Biochemist: This site on the response regulator DivK sets exposed hydrophobic side chains among polar loops and charged groups. How does a binder cover the greasy parts without stranding the polar ones? Here are the target and a 65-residue minibinder.

Target: MAMPARILLVEHNPYNLELLSTLLEKEGYLTLGVTTLEAFDQALANAPIIHLALVDIDGFDRGIWLRCEALHARGIPLLVIAPGTSLAGRGESYRYGARGVLIKPLVTREVVTAIASLLEGSA

Starting binder: QKYKRRGVIIKYDGEELLVLGSNDSDDDDDEEAIIESLAALVKNYPQFYKLYLKIVRRYRRRRRR

Predicted complex (target, then binder):
């Protein structure tokens, strides 16, 4: 039996983190949630293997992109959640190695499909 | 002080929308952001147009108080 994939959830709003974690755990994933850049750094340094990162950029300063770059350098697929009005966020997401960008509001099936697709491509 | 809002799951026509809560706003600001995001979504996913109208109508009722 294959071990479930572990997804790093980066979300400044802990209520949003809870919603995303619940969604992904229902799909059979392990989740690791962080709400600060410091916790993000600690997860990258100390956590068990991370197979994909889902990063909501809303609520973080530009330091979020340094951490996205660190994910890319480690070969961890990155899926960015961005507000619908953030053209700069879309451009910067792909510049820093995002494999996809999801625009709020999120369609649940689209999120699950994007994650599954990226995990298949990373194997 | 920062006020973080709960998100909501909207079930519509066999789909689920996950509307993430804002990081620093009141209810009126949250609904305006949702309306703007749904307007963008409907451009690419017209099946959500009736949902967009429902939310806009609900928002207008609240602003009349």
């Amino acid at each position: 039996m294959a071990m479930p994939a572990r997804i790093l959830l980066v979300e400044h709003n802990p209520y949003n983190l809870e919603l995303l974690s619940t969604l992904l755990e229902k799909e059979g994933y392990l989740t690791l949630g962080v709400t600060t850049l410091e916790a993000f750094d600690q997860a990258l340094a100390n956590a068990p293997i991370i197979h994909l990162a889902l990063v909501d950029i809303d609520g973080f300063d530009r330091g979020i992109w340094l951490r996205c770059e660190a994910l890319h350098a480690r070969g961890i697929p990155l899926l960015v959640i961005a507000p619908g009005t953030s053209l700069a966020g879309r451009g910067e997401s792909y510049r820093y190695g995002a494999r996809g960008v999801l625009i709020k509001p999120l369609v649940t099936r689209e999120v699950v499909t994007a994650i599954a697709s990226l995990l298949e491509g990373s194997a | 002080q920062k006020y973080k809002r709960r998100g909501v799951i909207i079930k519509y026509d066999g789909e689920e929308l996950l509307v993430l809560g804002s990081n620093d706003s009141d209810d009126d600001d949250d609904e305006e952001a949702i309306i703007e995001s749904l307007a963008a979504l409907v451009k690419n996913y017209p099946q959500f147009y009736k949902l967009y109208l429902k939310i806009v109508r609900r928002y207008r009722r609240r602003r009349r108080r």

Structural biologist: It has to replace the water it displaces with suitable partners. All structures and binding changes here are computed predictions, not measurements.

Biochemist: The first step is Gly7→Pro/Ala40→Leu in the binder. Gly7 grazes target Asn16 and Leu19, and Ala40 has no steady contact. Is predicted binding worse?

Structural biologist: No, it's better, and this becomes the current lead. Pro7 rests against target Tyr15 and Leu19, while Leu40 makes no steady contact. The ring plausibly adds nonpolar surface and stiffens the loop, though the replacements aren't separated.

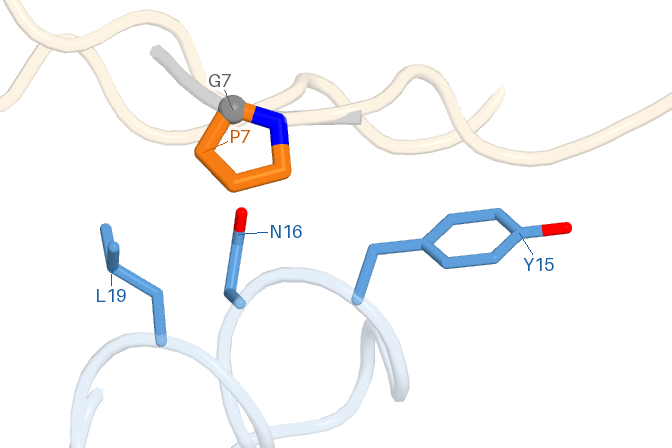
Gly7→Pro beside target Tyr15, Asn16 and Leu19, with the old side chain gray, the new one orange and target residues blue. In every panel, a dashed line is a polar contact in that particular model; the text follows the consensus of the predictions, so the two can differ.

Biochemist: Next is Lys4→Pro/Gly21→Pro/Asn44→Arg/Tyr45→Lys. On the target, Lys4 touches His12, Asn13 and Pro14, Gly21's backbone bonds to Asn13 and Asn16, and Tyr45 meets Glu110. Asn44 is free. Does this cost any predicted binding?

Structural biologist: No, it gains a great deal, and all four carry forward. Pro4 lies against target Pro14 and Tyr15, while Pro21 makes only glancing contacts. Arg44 hydrogen-bonds to the target backbone at Ile103, Lys104 and Pro105, and Lys45 touches target Val107 and forms a salt bridge with Glu110. Positive groups probably suit those carbonyls and that carboxylate, but credit is shared.

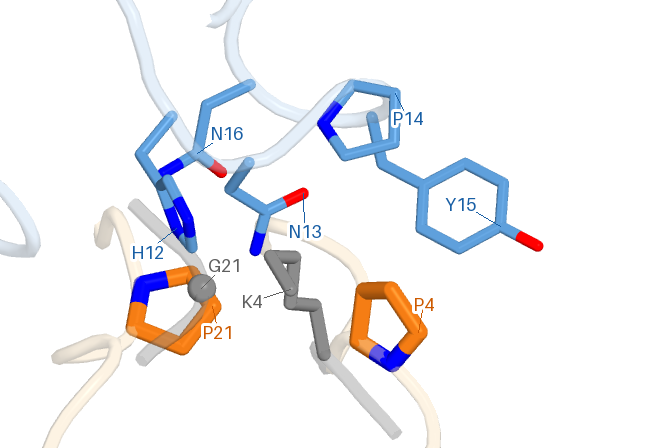
Lys4→Pro and Gly21→Pro with target His12, Asn13, Pro14, Tyr15 and Asn16.

Biochemist: Val19→Leu/Arg44→Trp changes a strand residue that skims target Pro105, and that backbone-binding arginine. Do the predictions make it worth pursuing?

Structural biologist: No, it binds worse in the model. Binder Leu19 reaches Pro105, but Trp44 only brushes target Leu87. Losing the arginine's hydrogen bonds likely outweighs the added packing.

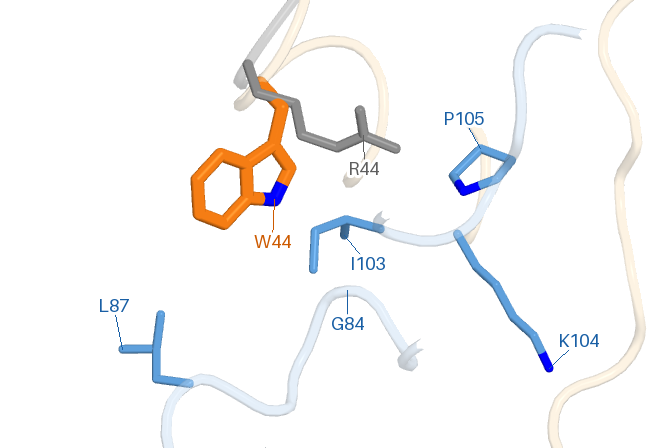
Arg44→Trp with target Gly84, Leu87, Ile103, Lys104 and Pro105.

Biochemist: Consider Pro7→Gly/Glu16→Arg/Leu18→Phe/Leu41→Met. Pro7 covers target Tyr15 and Leu19. In the binder strand, Glu16 bonds to target Thr108, and Leu18 touches target Leu19 and pairs backbones with Leu106. Leu41 meets target Pro105. Is predicted binding impaired?

Structural biologist: Yes, severely. No reliable bound arrangement emerges, so contacts can't explain it or single out one replacement.

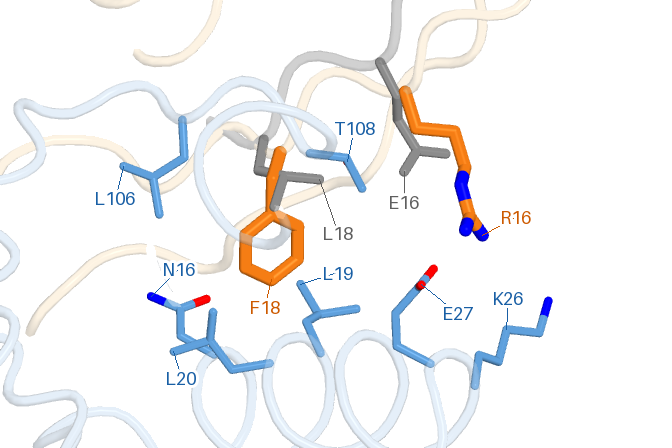
Leu18→Phe and Glu16→Arg with target residues including Leu19, Leu20, Leu106 and Thr108.

Biochemist: Summarise the predicted consequence of Pro7→Val/Leu40→Asn. Pro7 has the same partners, and in the current lead Leu40 lies against target Gly84 and Thr85.

Structural biologist: Greatly reduced binding, again with no trustworthy placement. Losing proline's rigidity or leucine's nonpolar surface could matter, but that is conjecture.

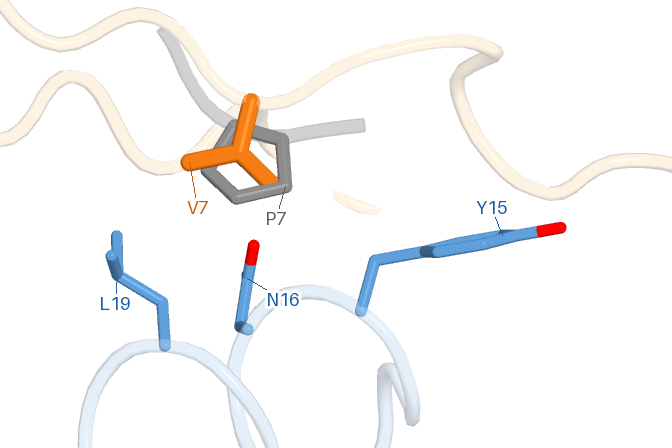
Pro7→Val near target Tyr15, Asn16 and Leu19.

Biochemist: Pro7→Val/Val19→Ile/Leu41→Trp/Arg44→Met changes that proline and three residues around target Pro105. Is it expected to outperform the current lead?

Structural biologist: No, it underperforms badly. Ile19 touches Pro105, Trp41 packs along target Ile103 to Pro105 and bonds to that backbone, and Met44 keeps only packing against Ile103. The binder shifts, Val7 has no steady partner, and binder Pro4, Arg5 and Ser22 lose contacts. Extra bulk on one side may dislodge the other.

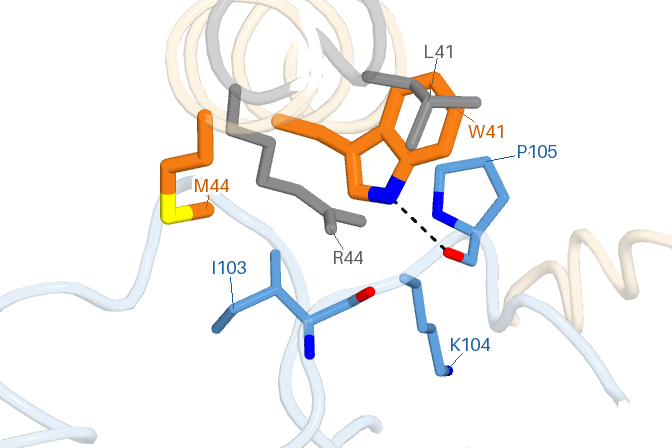
Leu41→Trp and Arg44→Met with target Ile103, Lys104 and Pro105.

Biochemist: Leu18→Tyr/Lys45→Phe replaces the leucine on target Leu19 and Leu106, and the lysine on target Val107 and Glu110. Is the prediction worse than for the current lead?

Structural biologist: Yes, far worse. Tyr18 keeps the backbone pairing and touches target Leu19 and Leu23, but no longer packs against Leu106. Phe45 keeps Val107 without the salt bridge. Either loss could contribute.

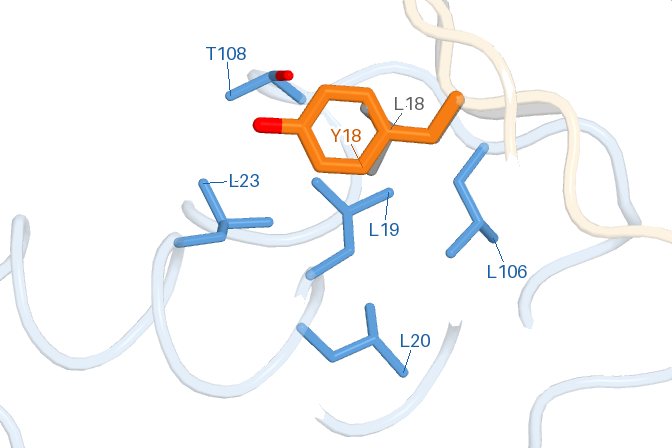
Leu18→Tyr with target Leu19, Leu20, Leu23, Leu106 and Thr108.

Biochemist: Now Arg6→Tyr/Pro7→Lys/Leu18→Ile/Leu20→Val. Arg6 leans on target Tyr15, binder Leu20 touches target Asn16, Lys104 and Leu106, and Pro7 and Leu18 flank target Leu19. Is there a predicted cost?

Structural biologist: Yes, much binding is lost, and the model can't place the binder with confidence. Several packing residues change together, so the cause stays open.

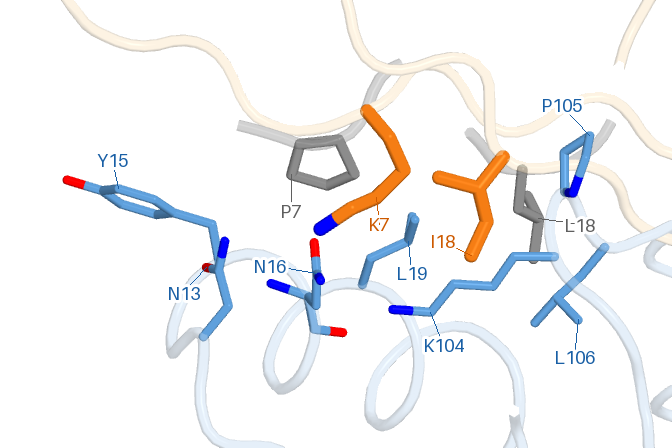
Leu18→Ile and Pro7→Lys laid onto the earlier design's pose, with target residues including Tyr15, Leu19 and Leu106.

Biochemist: Take Val19→Leu/Ser22→Asn/Asn23→Val/Glu36→Lys. Val19 skims target Pro105, Ser22 and Asn23's backbone bond to target Asp58, and Asn23 touches target Gly59. Glu36 is free. Is it worth pursuing?

Structural biologist: Yes, it is predicted to bind better and becomes the current lead. Binder Leu19 packs against Pro105, Asn22 touches Asp58 and bonds to target Lys104, and Val23 keeps the backbone bond while covering target His12, Asp58 and Gly59. Lys36 stays free. A closer loop fit may explain the gain. Leu19's presence here also points to Trp44 as the earlier liability.

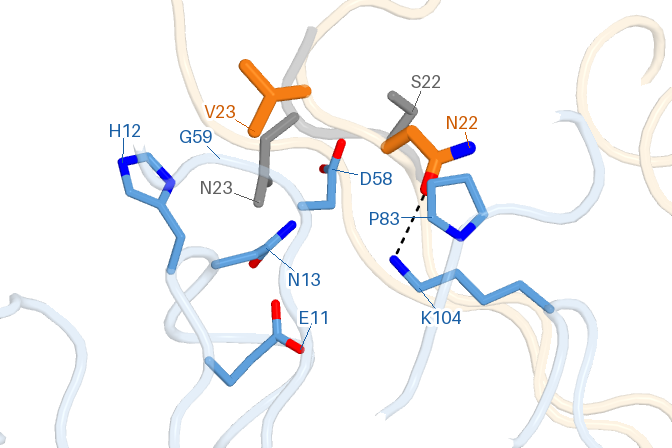
Asn23→Val and Ser22→Asn with target residues including His12, Asp58, Gly59 and Lys104.

Biochemist: In Ile9→Lys/Ala33→Phe, Ile9 touches target Leu19 and Ala33 has no steady partner. Does it impair modelled binding?

Structural biologist: No, it improves it, and both are kept. Lys9 still touches that leucine, presumably through its hydrocarbon stem, and Phe33 stays off the target. Binder Leu20 gains target Leu20, while binder Leu17 loosens from target Val107. These contacts don't clearly explain the gain.

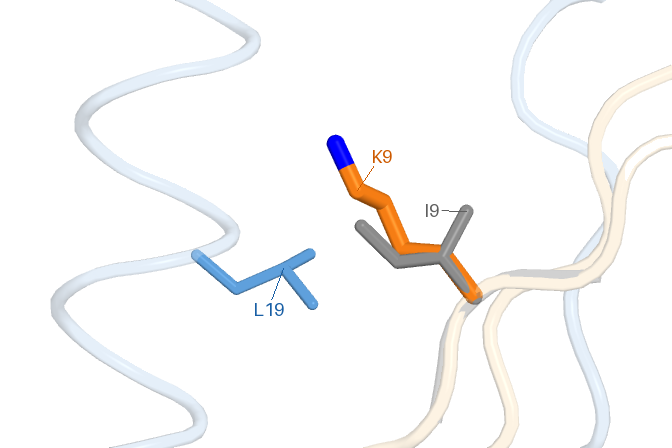
Ile9→Lys beside target Leu19.

Biochemist: What is the predicted consequence of Arg6→Lys/Arg60→Glu? Arg6 now both touches and hydrogen-bonds to target Tyr15, and Arg60 has no steady contact.

Structural biologist: Essentially unaltered binding, so the current lead stays. Lys6 keeps the packing without the hydrogen bond, suggesting that bond is dispensable. Glu60 remains off the interface.

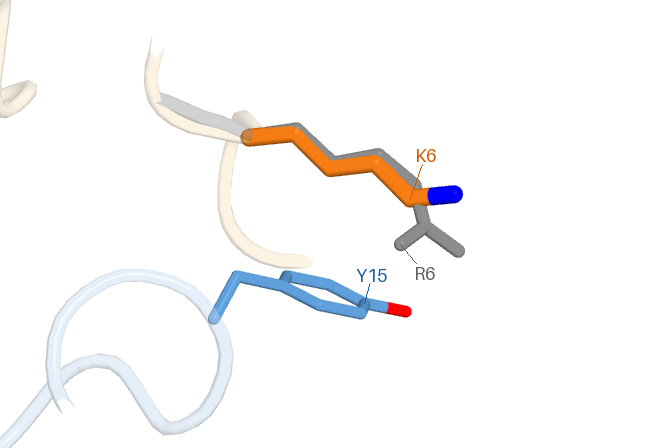
Arg6→Lys beside target Tyr15.

Biochemist: Then Arg5→Gln/Glu16→Asp/Leu40→Lys/Arg44→Glu. Arg5's backbone bonds to target Asn13, Glu16 holds target Thr108, Leu40 covers target Gly84 and Thr85, and Arg44 bonds to target Ile103 and Pro105. Does it outperform the current lead?

Structural biologist: No, it is predicted to underperform. Gln5 and Asp16 keep the backbone bonds, but the shorter aspartate loses the side-chain contacts with Thr108. Lys40 only grazes the target, and Glu44 disengages, probably because a carboxylate can't donate hydrogen bonds to carbonyls.

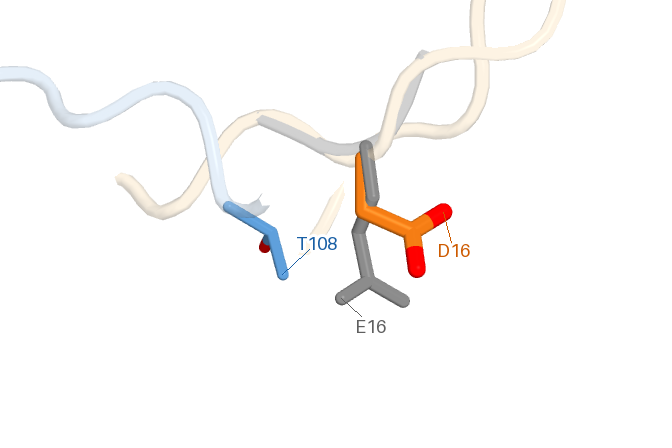
Glu16→Asp beside target Thr108.

Biochemist: Next comes Arg5→Ser/Leu18→Ile/Pro21→Asp/Val23→Leu. The backbones of Arg5 and Pro21 bond to target Asn13 and Asn16, respectively. Leu18 spans target Leu19, Leu23 and Leu106, and Val23 covers target His12, Asp58 and Gly59. Is binding expected to be worse?

Structural biologist: Yes, worse. Ser5 and Asp21 make backbone bonds, but Ile18 trades packing on target Leu23 and Leu106 for Thr108. Binder Leu23 swaps valine's partners for Asn13, and Asn22 loses target Lys104. Shape seems to matter even among similar hydrophobic residues.

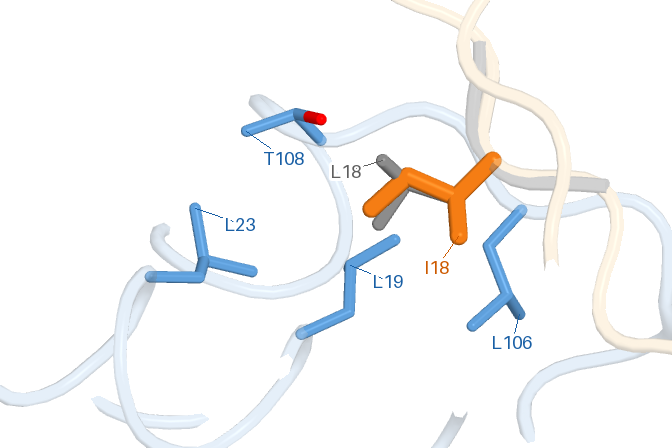
Leu18→Ile with target Leu19, Leu23, Leu106 and Thr108.

Biochemist: Pro7→Gly/Asn22→Ser/Val23→Asn/Arg44→Asn restores starting residues at target Tyr15, Asp58 and Ile103. Does that cost anything?

Structural biologist: Yes, predicted binding falls sharply, and the binder shifts. Gly7 and Ser22 make only faint contact, Asn23 keeps just target Gly59, and Asn44 lets go. Several anchors apparently weaken at once.

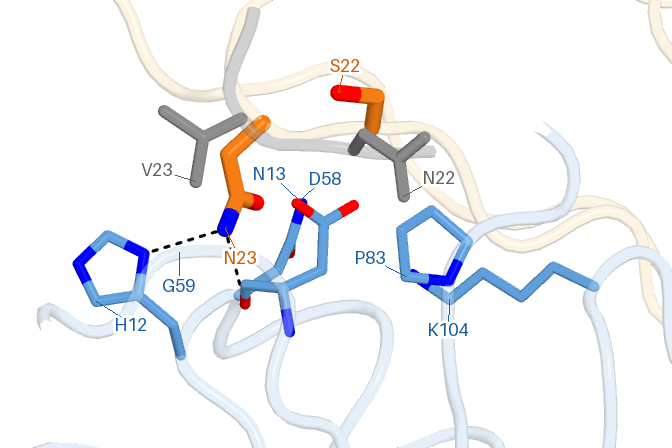
Val23→Asn and Asn22→Ser with target residues including His12, Asp58, Gly59 and Lys104.

Biochemist: With Asp28→Glu/Ser37→Asn, Asp28 is free and Ser37 just reaches target Pro105. Is that worth pursuing?

Structural biologist: Not for binding; the prediction is about the same, and neither is kept. Glu28 stays free and Asn37 packs against Pro105, perhaps adding little because binder Leu19 and Leu41 already cover it.

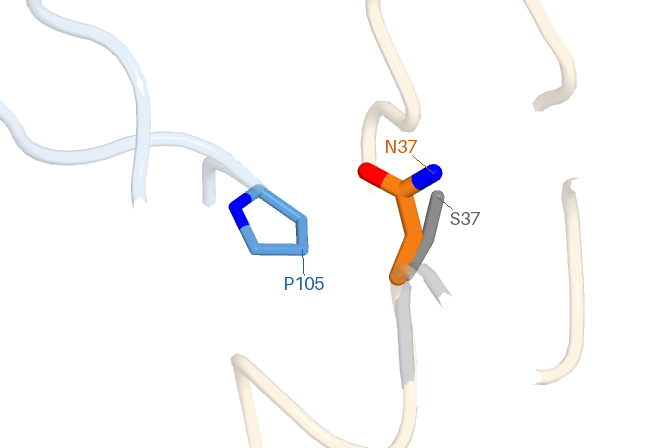
Ser37→Asn beside target Pro105.

Biochemist: Consider Lys9→Arg/Leu17→Phe/Leu41→Asp/Lys45→Tyr. On the target, Lys9 touches Leu19, Leu17 brushes Leu106 and Val107, Leu41 meets Pro105, and Lys45 holds Val107 and Glu110. Is modelled binding impaired?

Structural biologist: Yes, heavily. Phe17 and Tyr45 touch Val107, but Arg9 only skims target Leu19, Asp41 leaves Pro105, and a hydrogen bond replaces the Glu110 salt bridge. A carboxylate probably suits the nonpolar patch poorly, though it isn't isolated.

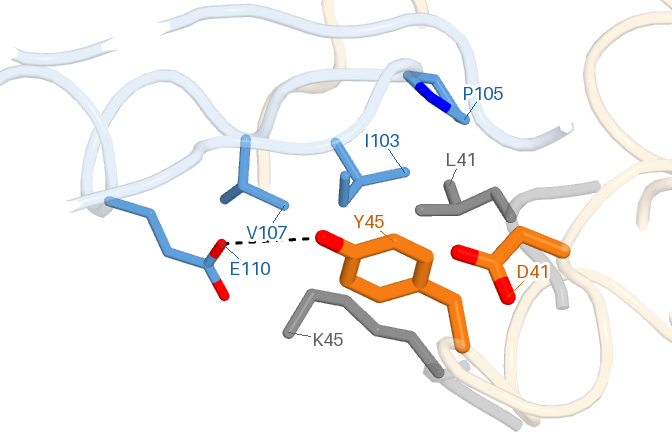
Lys45→Tyr and Leu41→Asp with target Ile103, Pro105, Val107 and Glu110.

Biochemist: Which design is best overall?

Structural biologist: The lead that includes Ile9→Lys/Ala33→Phe, with a confidently modelled interface and far better predicted binding than the start: QKYPRRPVKIKYDGEELLLLPNVDSDDDDDEEFIIKSLALLVKRKPQFYKLYLKIVRRYRRRRRR

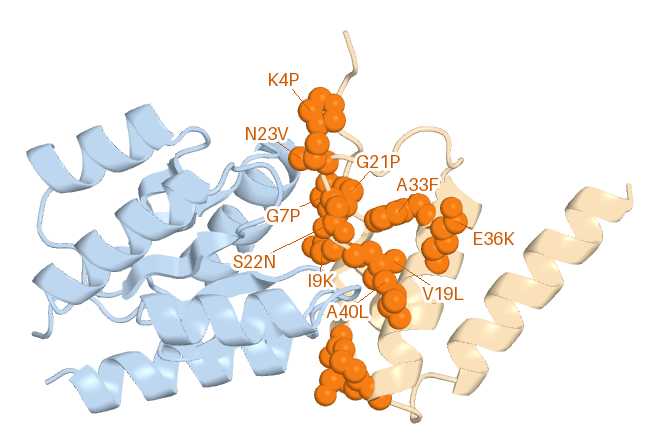
The final complex, with the target pale blue, the binder pale orange and side chains that differ from the start as orange spheres.

Biochemist: So what does this target want?

Structural biologist: The predictions favor a binder strand pairing with target Leu106 and Thr108, with glutamate at binder position 16 and leucine at 18. Around it, they favor prolines at 4 and 7 against target Tyr15, leucines at 19 and 41 on target Pro105, leucine at 20 on target Leu106, and leucine at 40 on target Gly84 and Thr85. Binder Asn22 and Val23 fit around target Asp58, Arg44 supplies donors to the target backbone, and Lys45 complements target Glu110.

They disfavor variants that remove binder Pro7, reshape Leu18, put polar or charged groups at 40 or 41, or give up the positive side chains at 44 and 45. Since replacements always come in groups, each single-position preference remains an inference.